User: Tryptophan stands out at this site, recurring across one face of the target, a glucan-binding protein from Eubacteriales.

Target: MVYYRWEQINNAWFAFDADGYAKEGFLFDANYNGWFYVDINSGMKTGWQQINGKWYYFNPVSDGRRGVMLADAWIDGWYVDKNGIWNGKEKNN

Starting 93-residue minibinder: DDLLKSKDGKFSRKALIERLEETGELGSKRMELEEYFQKVFSEVRKNTKSKSKELRRIFMKAISNIQGAKTLEEEEKIEEDFKKAIEEFKKKQ

The predicted pose of the binder on its target:
């Protein structure tokens, strides 16, 4: 199981591994049972993000799970699949 | 910085702090603008009969463009373009 030590630097969150190195990219953290994305220039991403040409949604709410990628879920009427990828589908009302 | 060129994606805590001292303004501004774009998108979407495709394109363009910005000047232009596009969208409602 992989656990990160999260630290706030310049008002942005960064993840450090057990050896003390900052990690970037998609990171699975077992404490949250979830995926995060960290940009080394701006830190943990929240909200809608385009990563390698695909759109993802990371929880923006400071509810103890900020930054966790949502999957197989509707967000404001838009669906992200089980891999967290937004297919452009909008919920029909 | 040579740390940006690392292929293993690792930064010591010291190296990260040094990097952020050199480039943190750009990263901090990007994070602020991404949050701003997401808040405006959510508010406008909630308050409009027109659902989506044009507003979504405006938002996605801003997020995609800010992720590629390399200077504070580029970030400022993207912010201004977003504001103008939102105002024009609102006039059509």
């Amino acid at each position: 199981m992989v656990y990160y030590r999260w630290e706030q630097i310049n008002n942005a969150w960064f993840a450090f591994d057990a050896d003390g190195y900052a990690k970037e990219g998609f990171l699975f953290d077992a404490n949250y049972n979830g995926w995060f994305y960290v940009d080394i220039n701006s830190g943990m991403k929240t909200g809608w993000q385009q990563i390698n040409g695909k759109w993802y949604y990371f929880n923006p709410v400071s509810d103890g799970r900020r930054g966790v990628m949502l999957a197989d879920a509707w967000i404001d009427g838009w669906y992200v699949d089980k891999n967290g990828i937004w297919n452009g589908k909008e919920k029909n009302n | 910085d040579d740390l940006l060129k690392s292929k293993d994606g690792k930064f010591s805590r010291k190296a990260l702090i040094e990097r952020l001292e050199e480039t943190g303004e750009l990263g901090s501004k990007r994070m602020e603008l991404e949050e701003y774009f997401q808040k405006v998108f959510s508010e406008v979407r909630k308050n409009t009969k027109s659902k989506s495709k044009e507003l979504r394109r405006i938002f996605m363009k801003a997020i995609s463009n800010i992720q590629g910005a390399k200077t504070l000047e580029e970030e400022e232009k993207i912010e201004e373009d977003f504001k103008k596009a939102i105002e024009e969208f609102k006039k059509k409602q």

How do they meet?

Expert: The binder's opening loop and first helix cover target Y21, F14, F16 and I40, while its second and third helices lie against target W48, W55, W78 and W86. All structures and effects on binding here are computed predictions, not laboratory measurements.

User: How does the mutant with S to R at position 42 compare with the starting binder?

Expert: It outperforms it in predicted affinity and becomes the running best. The second-helix serine has no lasting contact, whereas arginine hydrogen-bonds to target Y57 and forms a salt bridge with target D76. Reach and positive charge probably both help.

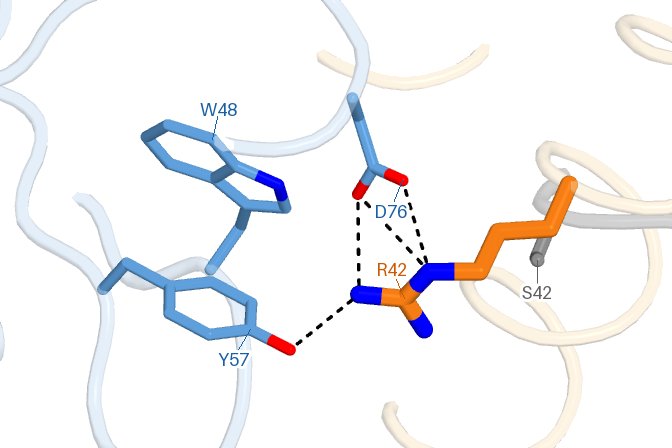
S to R at position 42, old side chain gray and new orange, with target W48, Y57 and D76 in blue. In every panel, a dashed line is a polar contact in that particular model; the discussion ignores those that don't recur across predictions.

User: Is R to W at position 42 an upgrade or a downgrade?

Expert: A predicted downgrade, so arginine stays. Tryptophan rests against target I75 and D76, but that apparently cannot replace the salt bridge and hydrogen bond.

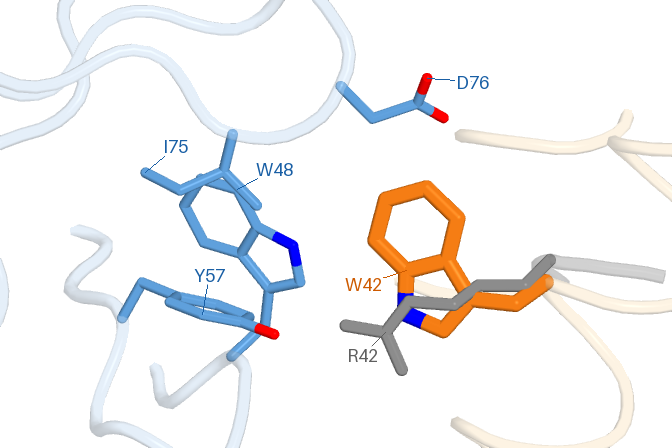
R to W at position 42, with target Y57, I75 and D76.

User: Does R to Y at position 45 tend to improve or spoil binding?

Expert: It seems to do neither in the prediction, and arginine stays. Both second-helix residues touch target D76 and hydrogen-bond to its backbone, which may explain the tie.

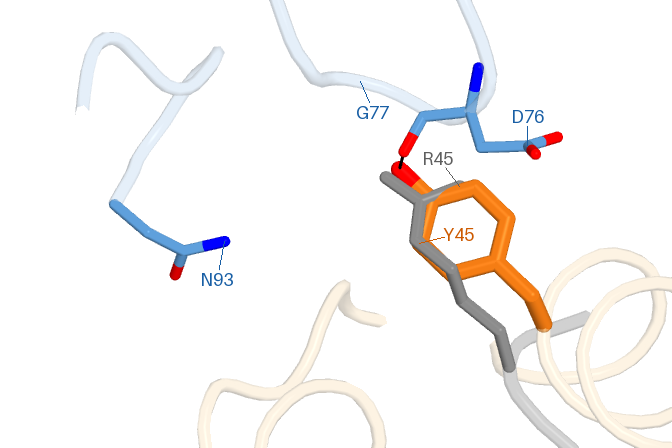
R to Y at position 45, with target D76 and G77.

User: How does Q to N at position 67 compare with the running best?

Expert: It matches it closely in modelled affinity and is not kept. On the third helix, the shorter amide gives up a hydrogen bond to target Q49 and packing against Q50. It retains the bond to target Q50's backbone, perhaps the more useful one.

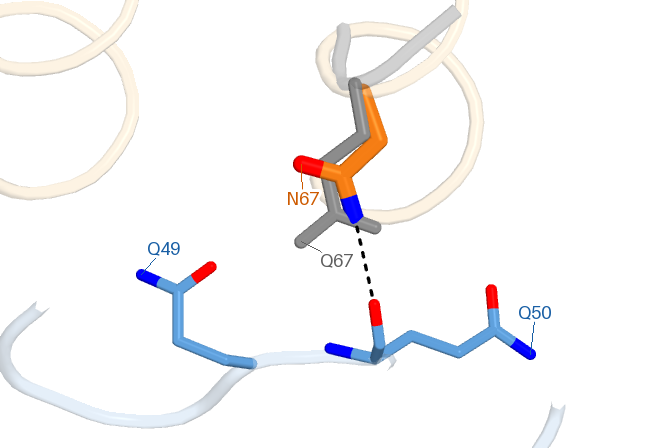
Q to N at position 67, with target Q49 and Q50.

User: Is L to V at position 3 a step up or down?

Expert: Neither; a predicted sideways move, so leucine stays. Neither side chain in this opening loop makes lasting contact with the target.

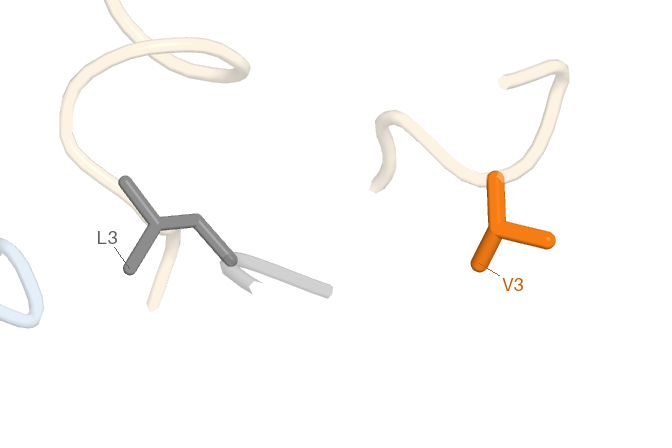
L to V at position 3, with the old binder laid onto the new pose.

User: Does Q to M at position 67 help or harm binding?

Expert: It is predicted to harm it and is dropped. Methionine only grazes target K45 and Q49, lacking the amide that lets glutamine and asparagine bond to the target backbone. Binder R42 also loses its hydrogen bond and salt bridge, which may contribute.

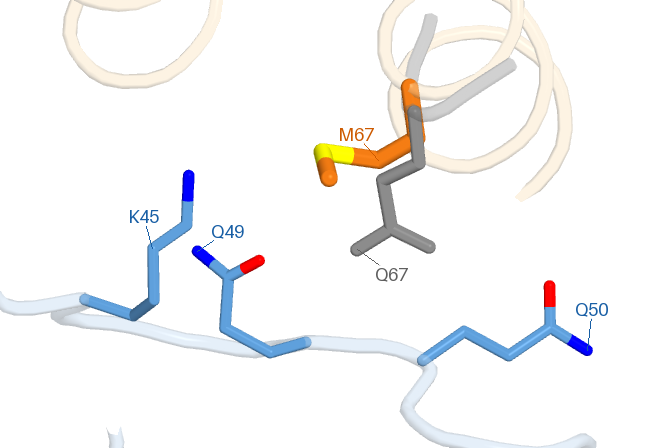
Q to M at position 67, with target K45, Q49 and Q50.

User: How does S to Y at position 12, with R to V at position 19, compare?

Expert: It falls short of the running best in predicted affinity, and neither edit stays. The loop tyrosine lies against target Y21, as serine does. On the first helix, valine loses arginine's packing against target I40 and hydrogen bond to N41. That is a plausible cost, though neither edit is tested alone.

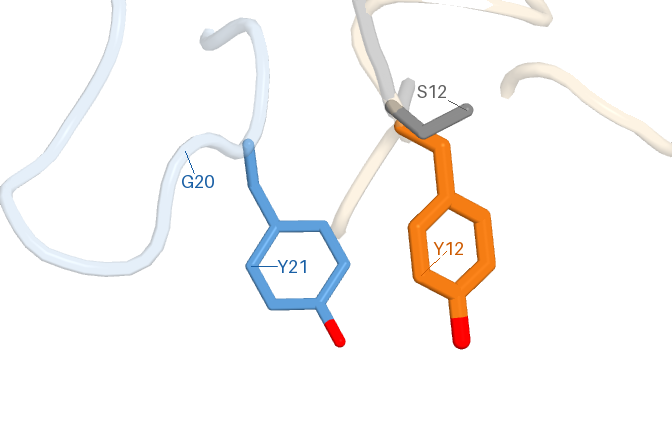
S to Y at position 12, with target G20 and Y21.

User: Is L to I at position 4, with S to L at position 12, an upgrade or a downgrade?

Expert: A computed downgrade, so both are dropped. Binder position 4 loses a faint touch on target Y21, while position 12 keeps its contact there. Binder G9 and K10 let go of target E24 and K23, suggesting the loop shifts, but those losses also accompany a tie at position 45 and explain little.

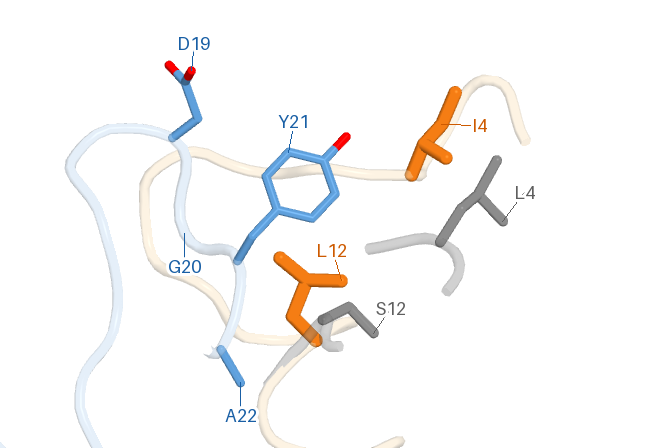
S to L at position 12 and L to I at position 4, with target D19, G20, Y21 and A22.

User: Does F to A at position 41 improve or spoil binding?

Expert: It is predicted to spoil it badly, so phenylalanine stays. This second-helix ring lies against target D76 in the running best and W78 in the starting design, while alanine holds no contact. Binder R42 also loses its bond to target Y57. Removing the ring probably leaves a hollow in the interface.

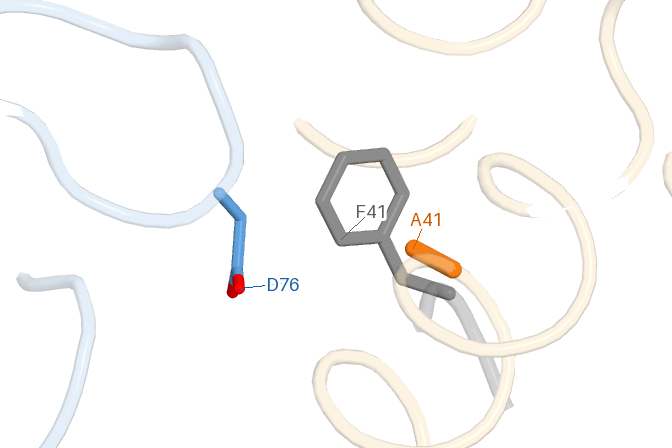
F to A at position 41, with target D76.

User: How does L to I at position 3, with R to N at position 42, measure up?

Expert: It falls short in modelled binding and is discarded. Binder position 3 remains out of contact, and asparagine merely brushes target D76. Losing arginine's charge and reach is the likelier cause, consistent with serine and tryptophan there.

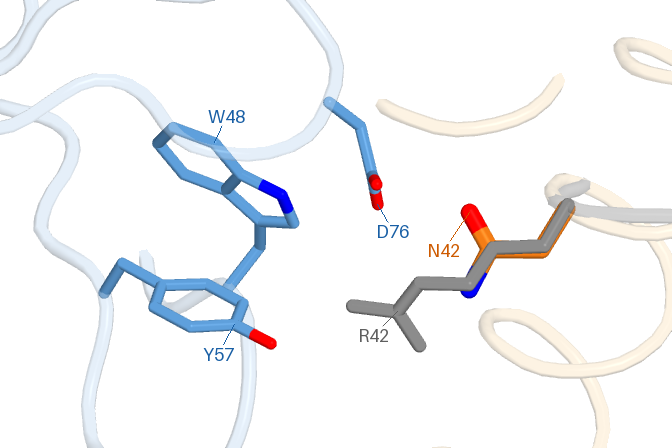
R to N at position 42, with target Y57 and D76.

User: Is L to E at position 16, with R to Q at position 30, a step up or down?

Expert: A predicted step down, and neither stays. The first-helix leucine nestles among target F14, F16, A22 and I40. Glutamate loses F14 and brings charge into that oily patch, probably at a cost. Binder position 30 only skims the target either way, though its share is unresolved.

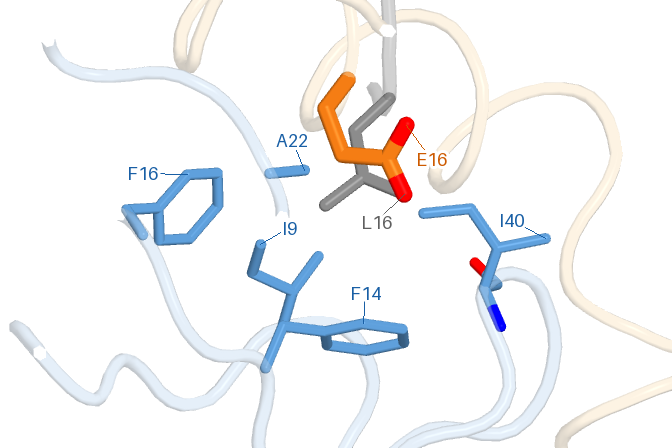
L to E at position 16, with target F14, F16, A22 and I40.

User: Does L to P at position 4, with M to L at position 60, help or harm binding?

Expert: It is expected to harm it, so both are dropped. Proline loses the light contact with target Y21. On the third helix, leucine meets target W55, W78 and W86 just as methionine does, while binder R42 loses its bond to target Y57. These contacts do not single out either edit.

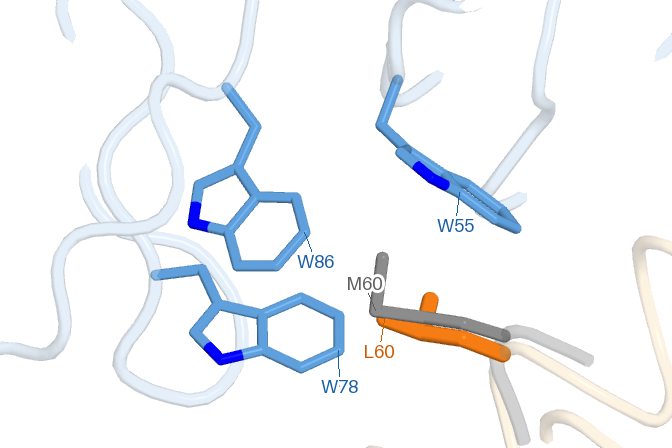
M to L at position 60, with target W55, W78 and W86.

User: How does Q to N at position 38 compare with the running best?

Expert: It outperforms it in predicted affinity and is carried forward alongside binder R42. Both second-helix amides sit against target G47 and W48 and hydrogen-bond to W48's backbone. The shorter one may fit more comfortably, but the contacts do not explain the gain.

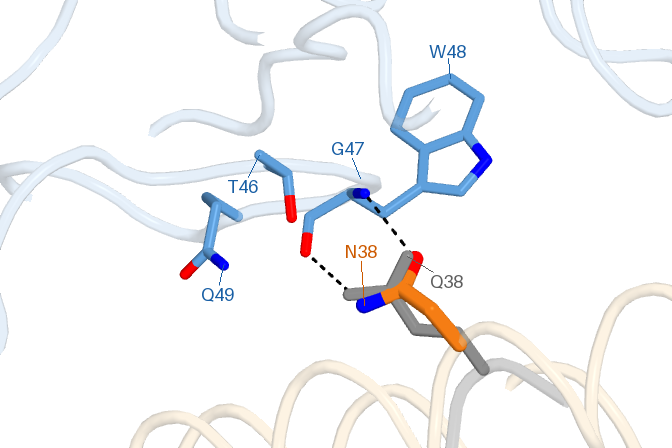
Q to N at position 38, with target G47 and W48.

User: Is I to E at position 63 an upgrade or a downgrade?

Expert: A large predicted downgrade, so isoleucine stays. Both third-helix residues touch target W55, but a carboxylate is costly to strip of water and probably suits that aromatic surface far less than a hydrocarbon does.

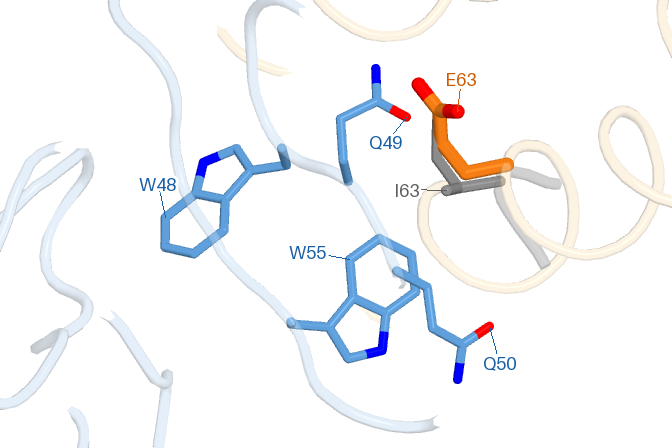
I to E at position 63, with target W48, Q50 and W55.

User: Does S to N at position 12, with M to E at position 31, improve or spoil binding?

Expert: It is predicted to improve it, and both edits join the running best. Asparagine keeps the contact with target Y21. On the second helix, position 31 moves from target A12 to S42, a polar neighbour that may suit glutamate. Binder F41 gains target W86, and binder R45 gains a salt bridge to target E90, though binder E35 loses one to target R66. Neither edit can take sole credit.

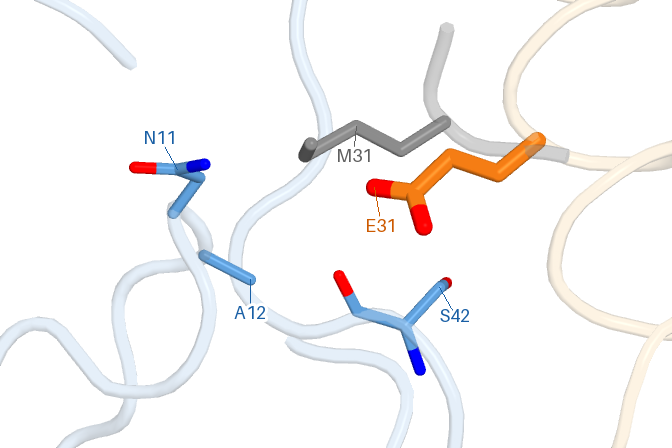
M to E at position 31, with target A12 and S42.

User: In this background, how does R to Y at position 45 compare?

Expert: It again matches the running best closely in computed affinity, and arginine stays. Tyrosine keeps the backbone bond to target D76 and the contact with W78, and a hydrogen bond to target E90 may offset the lost salt bridge.

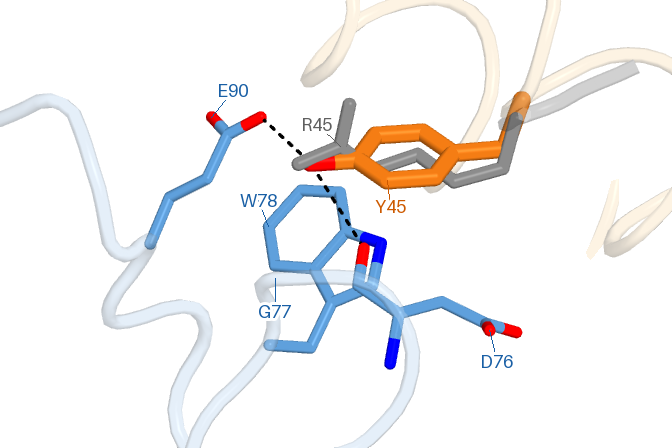
R to Y at position 45, with target D76, W78 and E90.

User: Is S to L at position 28 a step up or down?

Expert: A steep step down in predicted binding, so serine stays. Neither second-helix residue holds a target contact. Binder N12, L20 and E31 lose contacts while E25 and L26 gain them, hinting at an indirect rearrangement, but the cause is unclear.

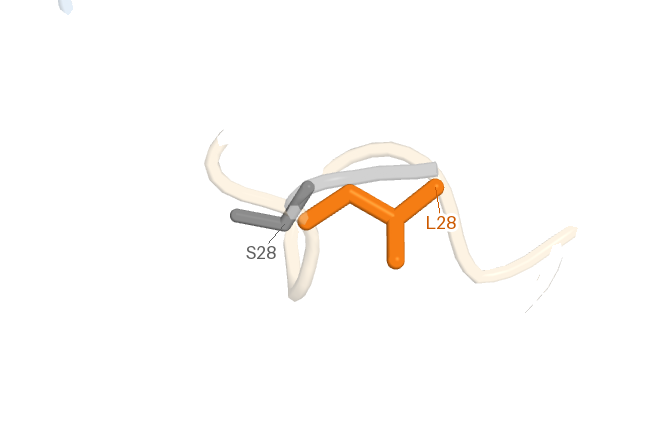
S to L at position 28, with no target residue near enough to draw.

User: Which design is best overall, and what does this target want?

Expert: The best carries binder N12, E31, N38 and R42, and is predicted to bind far better than the start, with a confidently modelled interface.

Its sequence: DDLLKSKDGKFNRKALIERLEETGELGSKREELEEYFNKVFREVRKNTKSKSKELRRIFMKAISNIQGAKTLEEEEKIEEDFKKAIEEFKKKQ

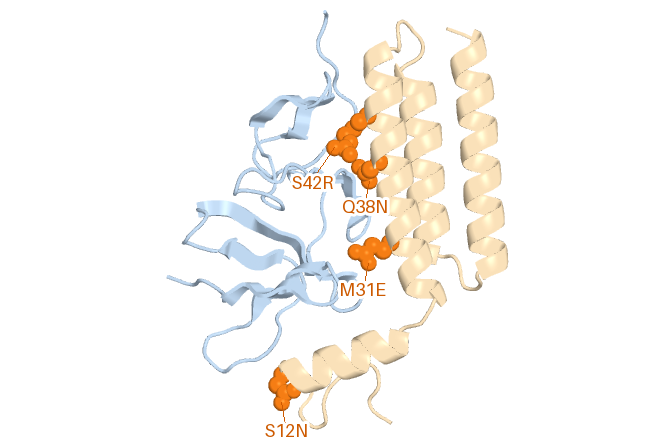
The final complex, target pale blue and binder pale orange, with side chains changed from the start as orange spheres.

The predictions favor hydrophobic cover for the target's tryptophans, most clearly an aromatic ring at binder position 41 and isoleucine at 63, supported by binder F59 and M60. Leucine at 16 appears to suit the patch around target F14 and F16.

Around that core, they favor amides that bond to the target backbone: asparagine at 38, and glutamine or asparagine at 67. Position 45 accepts arginine or tyrosine, and binder N12 and E31 are favored as a pair. Arginine is the best residue tried at 42, although its contacts do not persist in the final model.

They argue against shrinking binder F41, placing an acid against target W55, putting methionine at 67, or putting leucine at 28, even though that position makes no steady contact with the target.